The target is a SirB1 N-terminal domain-containing protein from Bacteroidota.

Target sequence: MWIVATYQYPEIELEKLRQELEQIYYEVWLEFRPELYPLDQIKIINGVIFNKLKFGANTKNFHSPGNSMINVVLESRKGNPITLCVIYMLVAQKLKLPVYGVNLPNLFILTYKDDNHQFYINAFNRGLIFSKQDIENYIHELHLVPQQSFFEPCPAIEIVRRALRNLIMSFEKMGEHAKAEEVKLLLIEISDGGDLGV

Starting nanobody (the binder), numbered sequentially along the chain: QVQLQESGGGLVQAGGSLRLSCAASGSILKSYGVGWYRQAPGKQRELVAHSATDGLTDYADSVKGRFTISRDNAKNTVYLQMNSLKPEDTAVYYCNAFRLAGRSGLEEYWGQGTQVTVSS

Structure prediction before any mutation:
Amino acid sequence: MWIVATYQYPEIELEKLRQELEQIYYEVWLEFRPELYPLDQIKIINGVIFNKLKFGANTKNFHSPGNSMINVVLESRKGNPITLCVIYMLVAQKLKLPVYGVNLPNLFILTYKDDNHQFYINAFNRGLIFSKQDIENYIHELHLVPQQSFFEPCPAIEIVRRALRNLIMSFEKMGEHAKAEEVKLLLIEISDGGDLGV
Amino acid sequence: QVQLQESGGGLVQAGGSLRLSCAASGSILKSYGVGWYRQAPGKQRELVAHSATDGLTDYADSVKGRFTISRDNAKNTVYLQMNSLKPEDTAVYYCNAFRLAGRSGLEEYWGQGTQVTVSS
Repeated sequence: MWIVATYQYPEIELEKLRQELEQIYYEVWLEFRPELYPLDQIKIINGVIFNKLKFGANTKNFHSPGNSMINVVLESRKGNPITLCVIYMLVAQKLKLPVYGVNLPNLFILTYKDDNHQFYINAFNRGLIFSKQDIENYIHELHLVPQQSFFEPCPAIEIVRRALRNLIMSFEKMGEHAKAEEVKLLLIEISDGGDLGV
Repeated sequence: QVQLQESGGGLVQAGGSLRLSCAASGSILKSYGVGWYRQAPGKQRELVAHSATDGLTDYADSVKGRFTISRDNAKNTVYLQMNSLKPEDTAVYYCNAFRLAGRSGLEEYWGQGTQVTVSS
């Protein structure tokens, strides 16, 4: 995610970004109780991130490129599905929780997955909890055939690719075609020379 | 479009029970998660209970062991059984139905609410 932020804001320092994420982690850690069941642990994280710290969806400017830039989201507290999921996931993983990204068509969410439990977290919408059946219903409404990747943790590189695609989309919708092309070139560089998912 | 209508609210003495009902339009509850929220005067609306489509449930700490969310898909109705009621449970209770959606991440519907008043 800092690759996306560094590209758009080359003056940004990675240490400042890390310190801001550490502060969010600290706020969650103060309330966190590791002895709780997984759902109760997730409720604590949701309460801090979305209620106390006021992170949320940018519904007013849904397509703003800033929604795709983690440094802008950390300052504004407003993001898109991917940036809110990344912030959430980084905090949860620092707490040693098995929270990973899930790459859905037109949507990015999180999964909590350990050996005994799996459920889904919609970071874009208050951290609302979903089951596998809810994912199946979503895929069915899109008239798509279910694939195992729709239910399982996605690799970190796919999260970066999704963030770059979102940024491209935002620039194109705002008429910033030159910036969109610059991001497309970056996407090619990280995608082994040719797999543009746009 | 989903329409939700709550019923079953009213006045009850502390220690009593109520069952709230929420009728949904059409046969849609099998495809939606459901929930109950409440809002007391001067407070923010808070989650009471959620149930994902497959029955995975989540409760507020303040109501665990006393309240139970359930659904009857044949009647297209959501229930909240409220036992051992306390004065602090006094609020307007709202029914909620939700599912994943691509553009906003969530498709969500609310009822108009039903008043629950618990007297000492």

All structures and outcomes described here are computed predictions, not experimental measurements.

With serine in place of Ala101 in the binder's CDR3, the predicted effect on binding is favorable. Alanine only grazes the target's Leu107 and Tyr138, and serine does the same. The edit adds a hydroxyl while keeping the side chain small, but no new contact appears to explain the gain. Ser101 is carried forward.

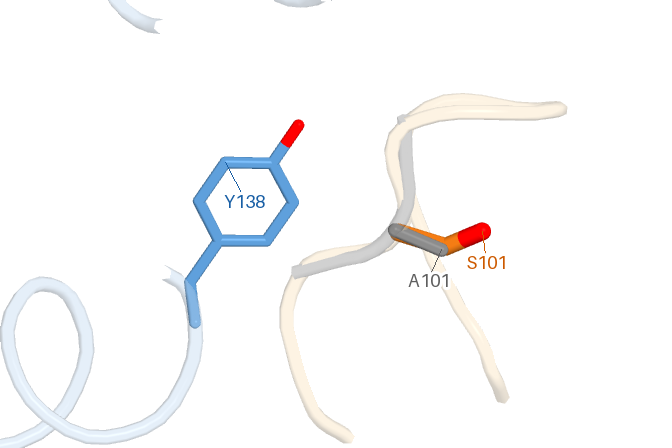
Serine in place of Ala101 beside the target's Tyr138, with the old side chain in gray, the new one in orange and the target in blue. Throughout, dashed lines are the polar contacts of just the one model drawn; the text follows the consensus of the predictions, so the two can differ.

If isoleucine goes in place of Leu100 and aspartate in place of Ser104, both in CDR3, the nanobody is predicted to bind far worse. Leu100 nestles among the target's Leu107, Phe130, Ile135 and Tyr138, a largely hydrophobic patch. Isoleucine keeps most of these neighbors but trades Leu107 for the charged Asp134. Ser104 makes a backbone hydrogen bond to the target's Asn125, whereas aspartate merely brushes Phe124 and Asn125. The binder's Thr53 also loses its packing against the target's Gln133. Either edit could be responsible, and neither is kept.

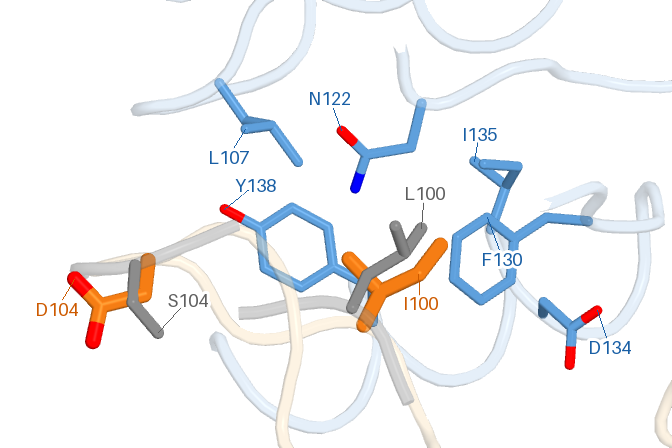
Isoleucine in place of Leu100 and aspartate in place of Ser104, with the target's Leu107, Asn122, Phe130, Asp134, Ile135 and Tyr138.

Alanine in place of Gly102, when introduced into CDR3 of the best design so far, shifts predicted binding favorably. Glycine makes only glancing contact with the target's Asn106 and Tyr138, while alanine rests against Tyr138. In CDR2, the binder's Ala52 also comes to lie against the target's Phe130. A methyl group is a good partner for an aromatic ring, and replacing glycine may steady the loop as well. Ala102 joins Ser101 in the best design so far.

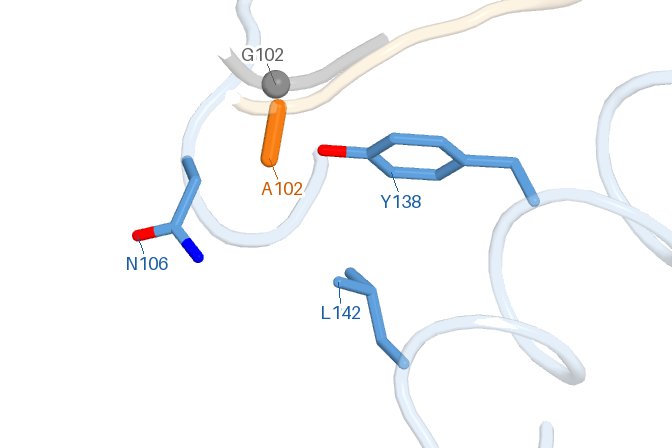
Alanine in place of Gly102, with the target's Asn106, Tyr138 and Leu142.

With proline present in place of the binder's Leu106, the modelled hold on the target loosens sharply. This CDR3 leucine lies across the target's Asn125, Leu128 and Phe130, and the proline variant cannot be placed on the target with confidence. Proline lacks leucine's reach and constrains the backbone, either of which could spoil the fit. Leucine stays.

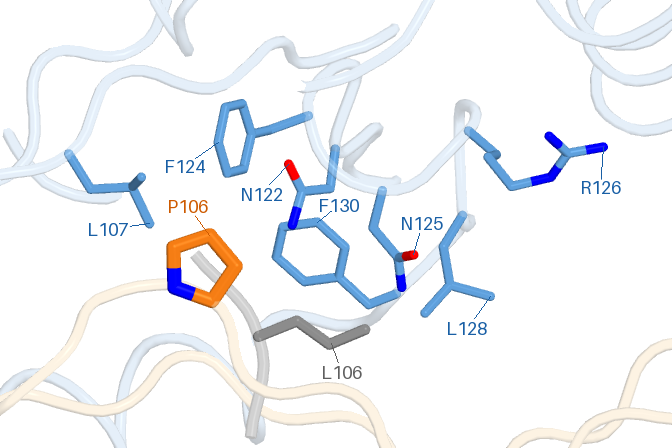
Proline in place of the binder's Leu106, with the target's Leu107, Asn122, Phe124, Asn125, Arg126, Leu128 and Phe130.

The variant with glutamate in place of Gly105 is set against the best design so far, and its predicted binding is far inferior. Gly105, in CDR3, hydrogen bonds through its backbone to the target's Asn122. With glutamate, no reliable binding arrangement emerges. Glycine can approach a surface closely and adopt backbone angles that other residues resist, so this bond may depend on having no side chain here. The edit is dropped.

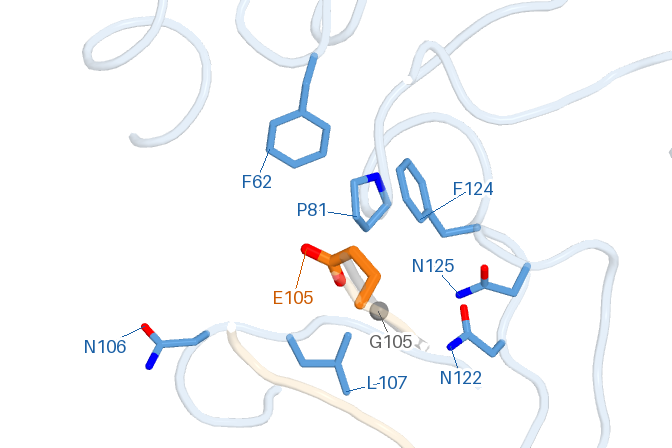
Glutamate in place of Gly105, with target residues including Asn106, Leu107, Asn122, Phe124 and Asn125.

With tyrosine in place of Glu108, computed affinity declines steeply relative to the best design so far. This CDR3 glutamate forms a salt bridge with the target's Arg126, and the tyrosine variant's position on the target is uncertain. A neutral aromatic ring cannot balance arginine's positive charge, which suggests that the charge pairing matters. Glu108 is retained.

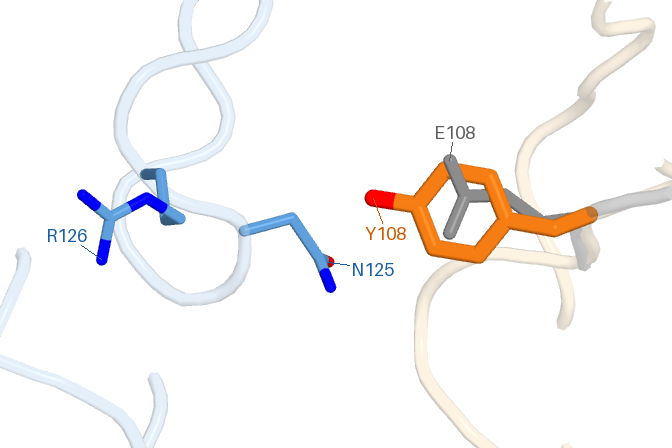
Tyrosine in place of Glu108, with the target's Asn125 and Arg126.

For phenylalanine in place of Leu100 together with asparagine in place of Gly105, the predicted verdict is strongly unfavorable. The leucine's hydrophobic packing and the glycine's bond to the target's Asn122 give way to a complex too uncertain to interpret. A rigid ring may be too bulky at position 100, and asparagine may crowd position 105, but the pair does not separate these possibilities. Both edits are discarded.

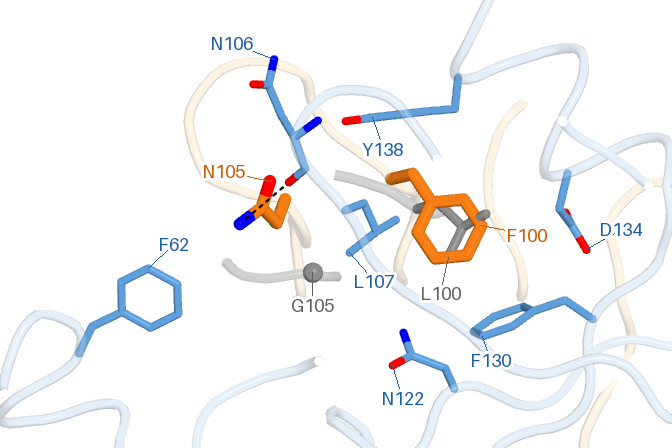
Phenylalanine in place of Leu100 and asparagine in place of Gly105, with target residues including Leu107, Asn122, Phe130 and Tyr138.

If isoleucine is put in place of Thr53 in CDR2, the nanobody is expected to bind much worse. Threonine sits against the target's Gln133 and hydrogen bonds to Asp134 through both backbone and side chain. Isoleucine touches the same residues but makes neither bond, and the binder's Ala52 loses its contact with the target's Phe130. Both side chains branch close to the backbone, so the likely difference is the hydroxyl, which suits a carboxylate as a hydrocarbon cannot. Threonine stays.

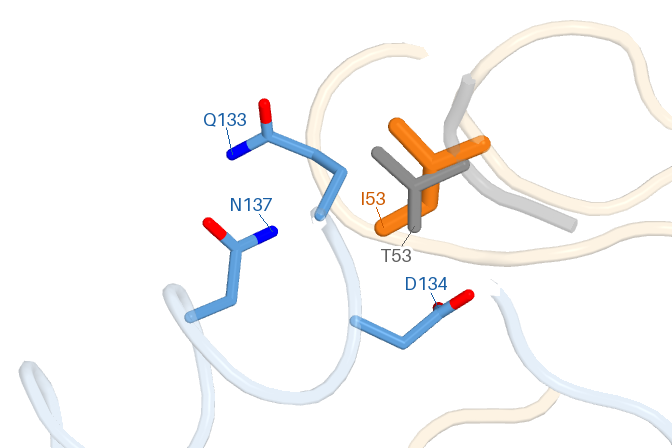
Isoleucine in place of Thr53, with the target's Gln133, Asp134 and Asn137.

Methionine in place of Arg99 and phenylalanine in place of Leu106, when added to CDR3 of the best design so far, shift predicted binding very unfavorably. Arg99 lies against the target's Glu141 and forms a salt bridge with it, while the binder's Leu106 covers the target's Leu128 and Phe130. The variant has no dependable docked position. Methionine removes the charge and phenylalanine changes the hydrophobic shape, and either might account for the loss. Neither is carried forward.

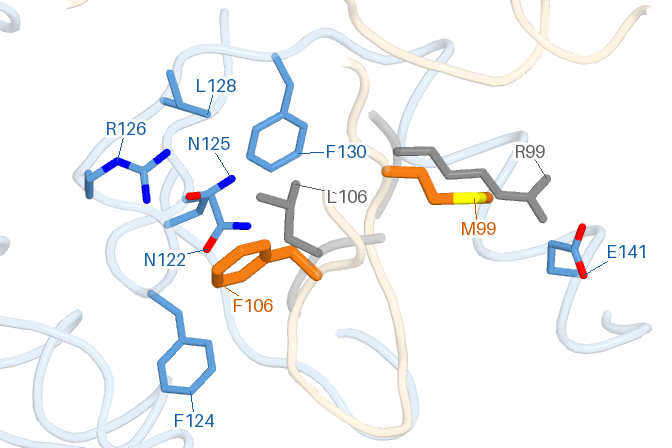
Methionine in place of Arg99 and phenylalanine in place of the binder's Leu106, with target residues including Asn125, Leu128, Phe130 and Glu141.

When isoleucine alone stands in place of Leu100, the predicted hold on the target loosens greatly. Leucine's fit among the target's Leu107, Phe130, Ile135 and Tyr138 is replaced by an uncertain placement of the whole binder. In the current design, then, this edit is damaging without the aspartate that accompanied it earlier. Since the two residues are isomers, the patch appears to select for shape as well as hydrophobicity. Leu100 remains.

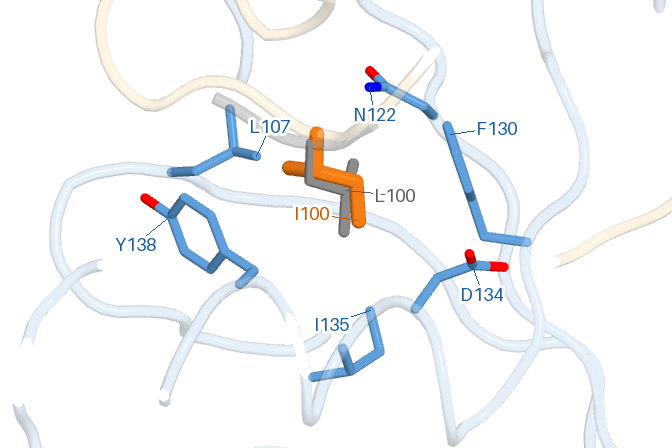
Isoleucine in place of Leu100, with the target's Leu107, Asn122, Phe130, Asp134, Ile135 and Tyr138.

Compared with the best design so far, the variant with glutamine in place of the binder's Leu106 shows far inferior predicted binding. Glutamine keeps contact with the target's Asn125 and even hydrogen bonds to it, but gives up Leu128 and Phe130. Elsewhere, hydrogen bonds are lost from the binder's framework Tyr37 to the target's Arg126, and from the binder's Thr53 backbone to the target's Asp134. The binder's Asp58 also moves away from the like-charged Asp40 of the target. Neither this relief nor the new bond seems to repay the lost packing and hydrogen bonds, and the edit is dropped.

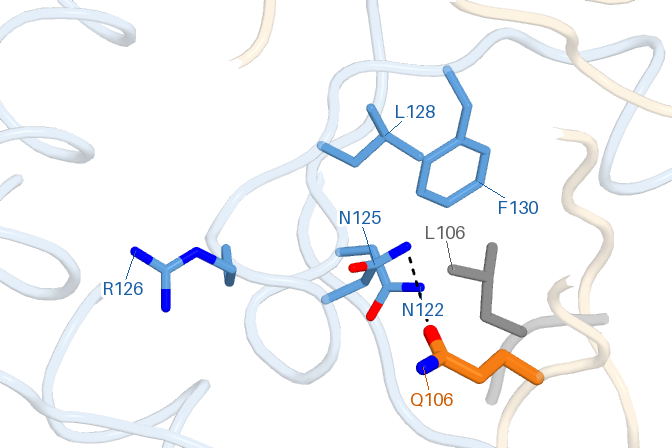
Glutamine in place of the binder's Leu106, with the target's Asn122, Asn125, Arg126, Leu128 and Phe130.

With isoleucine in place of Gly105, modelled affinity falls far below that of the best design so far. Where glycine bonds to the target's Asn122, isoleucine leaves the binder without a trustworthy placement. A hydrophobic side chain thus fares as poorly as a charged one, pointing to limited room or backbone geometry as the probable constraint. Glycine is kept.

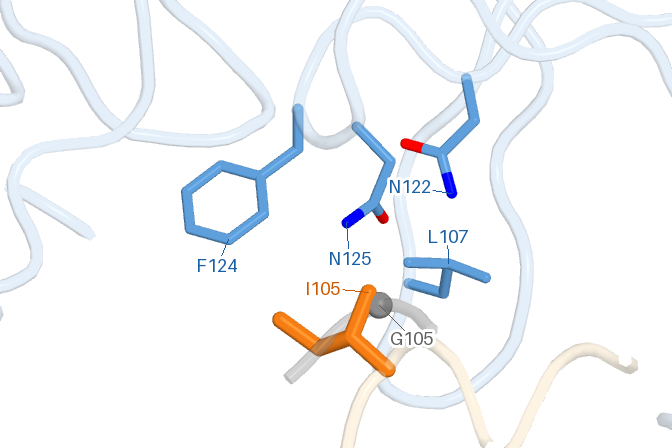
Isoleucine in place of Gly105, with the target's Leu107, Asn122, Phe124 and Asn125.

For threonine in place of the binder's Leu106, the computed verdict is strongly unfavorable. The variant does not settle convincingly on the target. Threonine is shorter and more polar than leucine, and probably cannot span the target's Asn125, Leu128 and Phe130. Together with the earlier steps at this position, that suggests a need for leucine's combination of length, shape and nonpolar surface. The leucine remains.

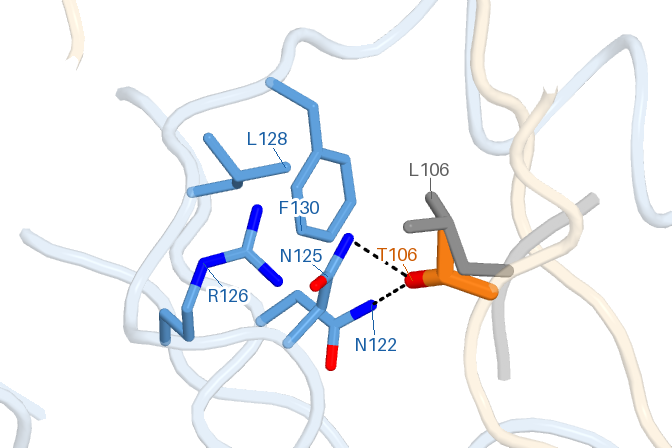
Threonine in place of the binder's Leu106, with the target's Asn122, Asn125, Arg126, Leu128 and Phe130.

If asparagine is used in place of Ser101, the nanobody is predicted to bind far worse. Both residues only skim the target's Leu107 and Tyr138, so the local contacts do not explain the result. The visible losses are in CDR2, where Ala52 leaves the target's Phe130 and Thr53 loses its backbone bond to the target's Asp134. The larger side chain may alter how CDR3 sits and thereby shift the whole binder. Ser101 stays.

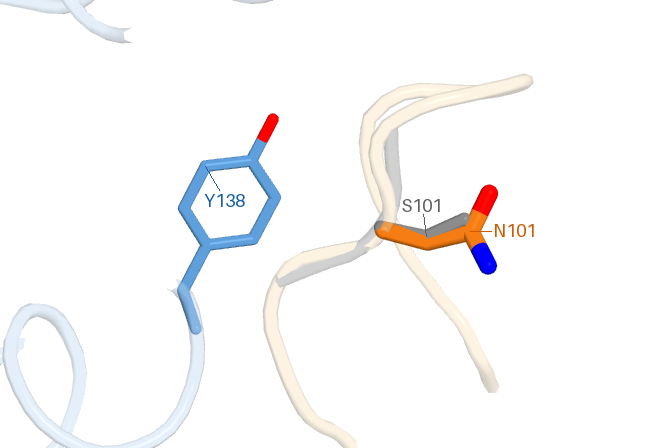
Asparagine in place of Ser101, with the target's Tyr138.

Histidine in place of Tyr59, when introduced into CDR2 of the best design so far, shifts predicted binding unfavorably. Both residues make the same backbone hydrogen bond to the target's Lys43. Elsewhere in the loop, Thr53 gains packing against the target's Asp134 but loses its backbone bond to it, Ala52 parts from the target's Phe130, and His50 loses a hydrogen bond to the backbone of the target's Ile129. The tyrosine ring may therefore help indirectly, by supporting CDR2, and it is retained.

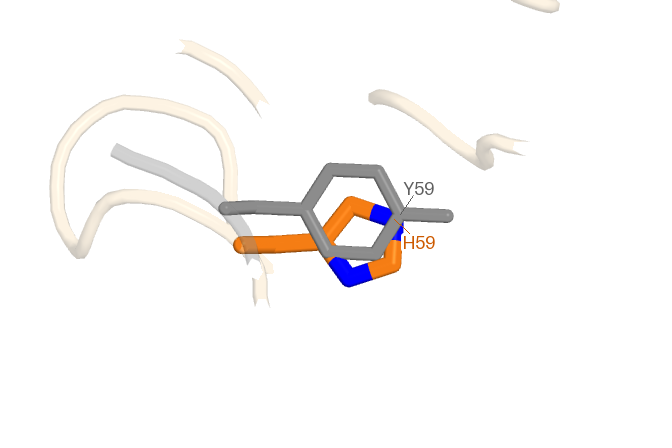
Histidine in place of Tyr59, with no target residue near enough to be drawn.

With histidine in place of Ala52 in CDR2 and aspartate in place of Gly105 in CDR3, the expected hold on the target loosens markedly. Histidine leans on the target's Ile129 instead of Phe130, and aspartate presses against the target's Leu107 and Phe124 without glycine's bond to Asn122. The binder's His50 loses its bond to the target's Ile129, and the binder's Thr53 loses both its packing against Gln133 and its backbone bond to Asp134. A charge against nonpolar groups is likely to be costly, and the result agrees with the other edits at position 105, although histidine's share is unknown. Both edits are dropped.

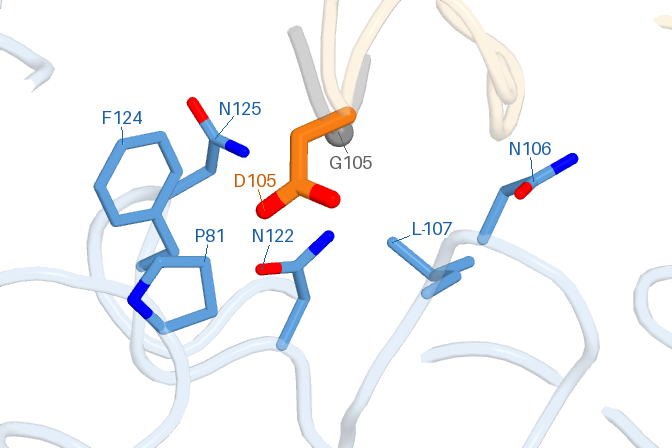
Aspartate in place of Gly105, with the target's Pro81, Asn106, Leu107, Asn122, Phe124 and Asn125.

The variant with isoleucine in place of Thr57 and serine in place of Asp58, both in CDR2, is set against the best design so far, and its predicted binding is superior. Position 57 makes only light contact with the target's Leu39 before and after. Asp58 forms a salt bridge with the target's Lys43 but also lies near the target's negatively charged Asp40. Serine has neither interaction and just brushes Leu39 and Lys43. Relief of the repulsion may outweigh the lost salt bridge, though the step cannot show which edit brings the gain. Both are kept.

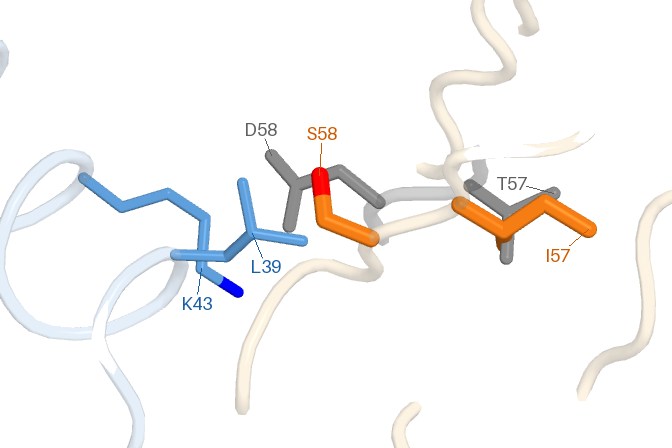
Isoleucine in place of Thr57 and serine in place of Asp58, with the target's Leu39 and Lys43.

This is the best design overall, carrying Ile57, Ser58, Ser101 and Ala102. Its interface is modelled with confidence, and it is predicted to bind far better than the starting nanobody.

Final sequence: QVQLQESGGGLVQAGGSLRLSCAASGSILKSYGVGWYRQAPGKQRELVAHSATDGLISYADSVKGRFTISRDNAKNTVYLQMNSLKPEDTAVYYCNAFRLSARSGLEEYWGQGTQVTVSS

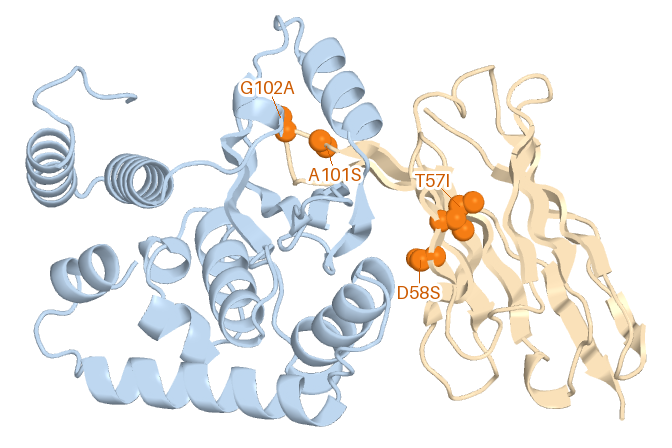
The whole final complex, with the target in pale blue, the binder in pale orange and the side chains that differ from the start as orange spheres.

The predictions favor a binder whose CDR3 closely fits the target's hydrophobic surface. They call for leucine at position 100, against the target's Leu107, Phe130, Ile135 and Tyr138, and leucine at 106, against the target's Asn125 and Leu128. Between these, they favor small residues: serine at 101, alanine at 102 beside the target's Tyr138, and glycine at 105 for the backbone bond to the target's Asn122. The binder's Phe98 and Ala52 add cover over the target's Phe130, and its Leu56 meets the target's Leu39 and Phe119, although these positions are not tested individually.

Around this core, the predictions favor matched polar partners: a hydroxyl at binder position 53 for the target's Asp134, and a negative charge at 108 for the target's Arg126. The final design also pairs its Arg99 with the target's Glu141 and its Lys64 with the target's Asp40, with no step isolating their worth. Tyrosine is preferred to histidine at 59, and isoleucine at 57 with neutral serine at 58 is favored as a pair. The changes to avoid, by these predictions, are adding a side chain at 105, enlarging 101, reshaping either core leucine or making it polar, and removing the hydroxyl at 53 or the charge at 108.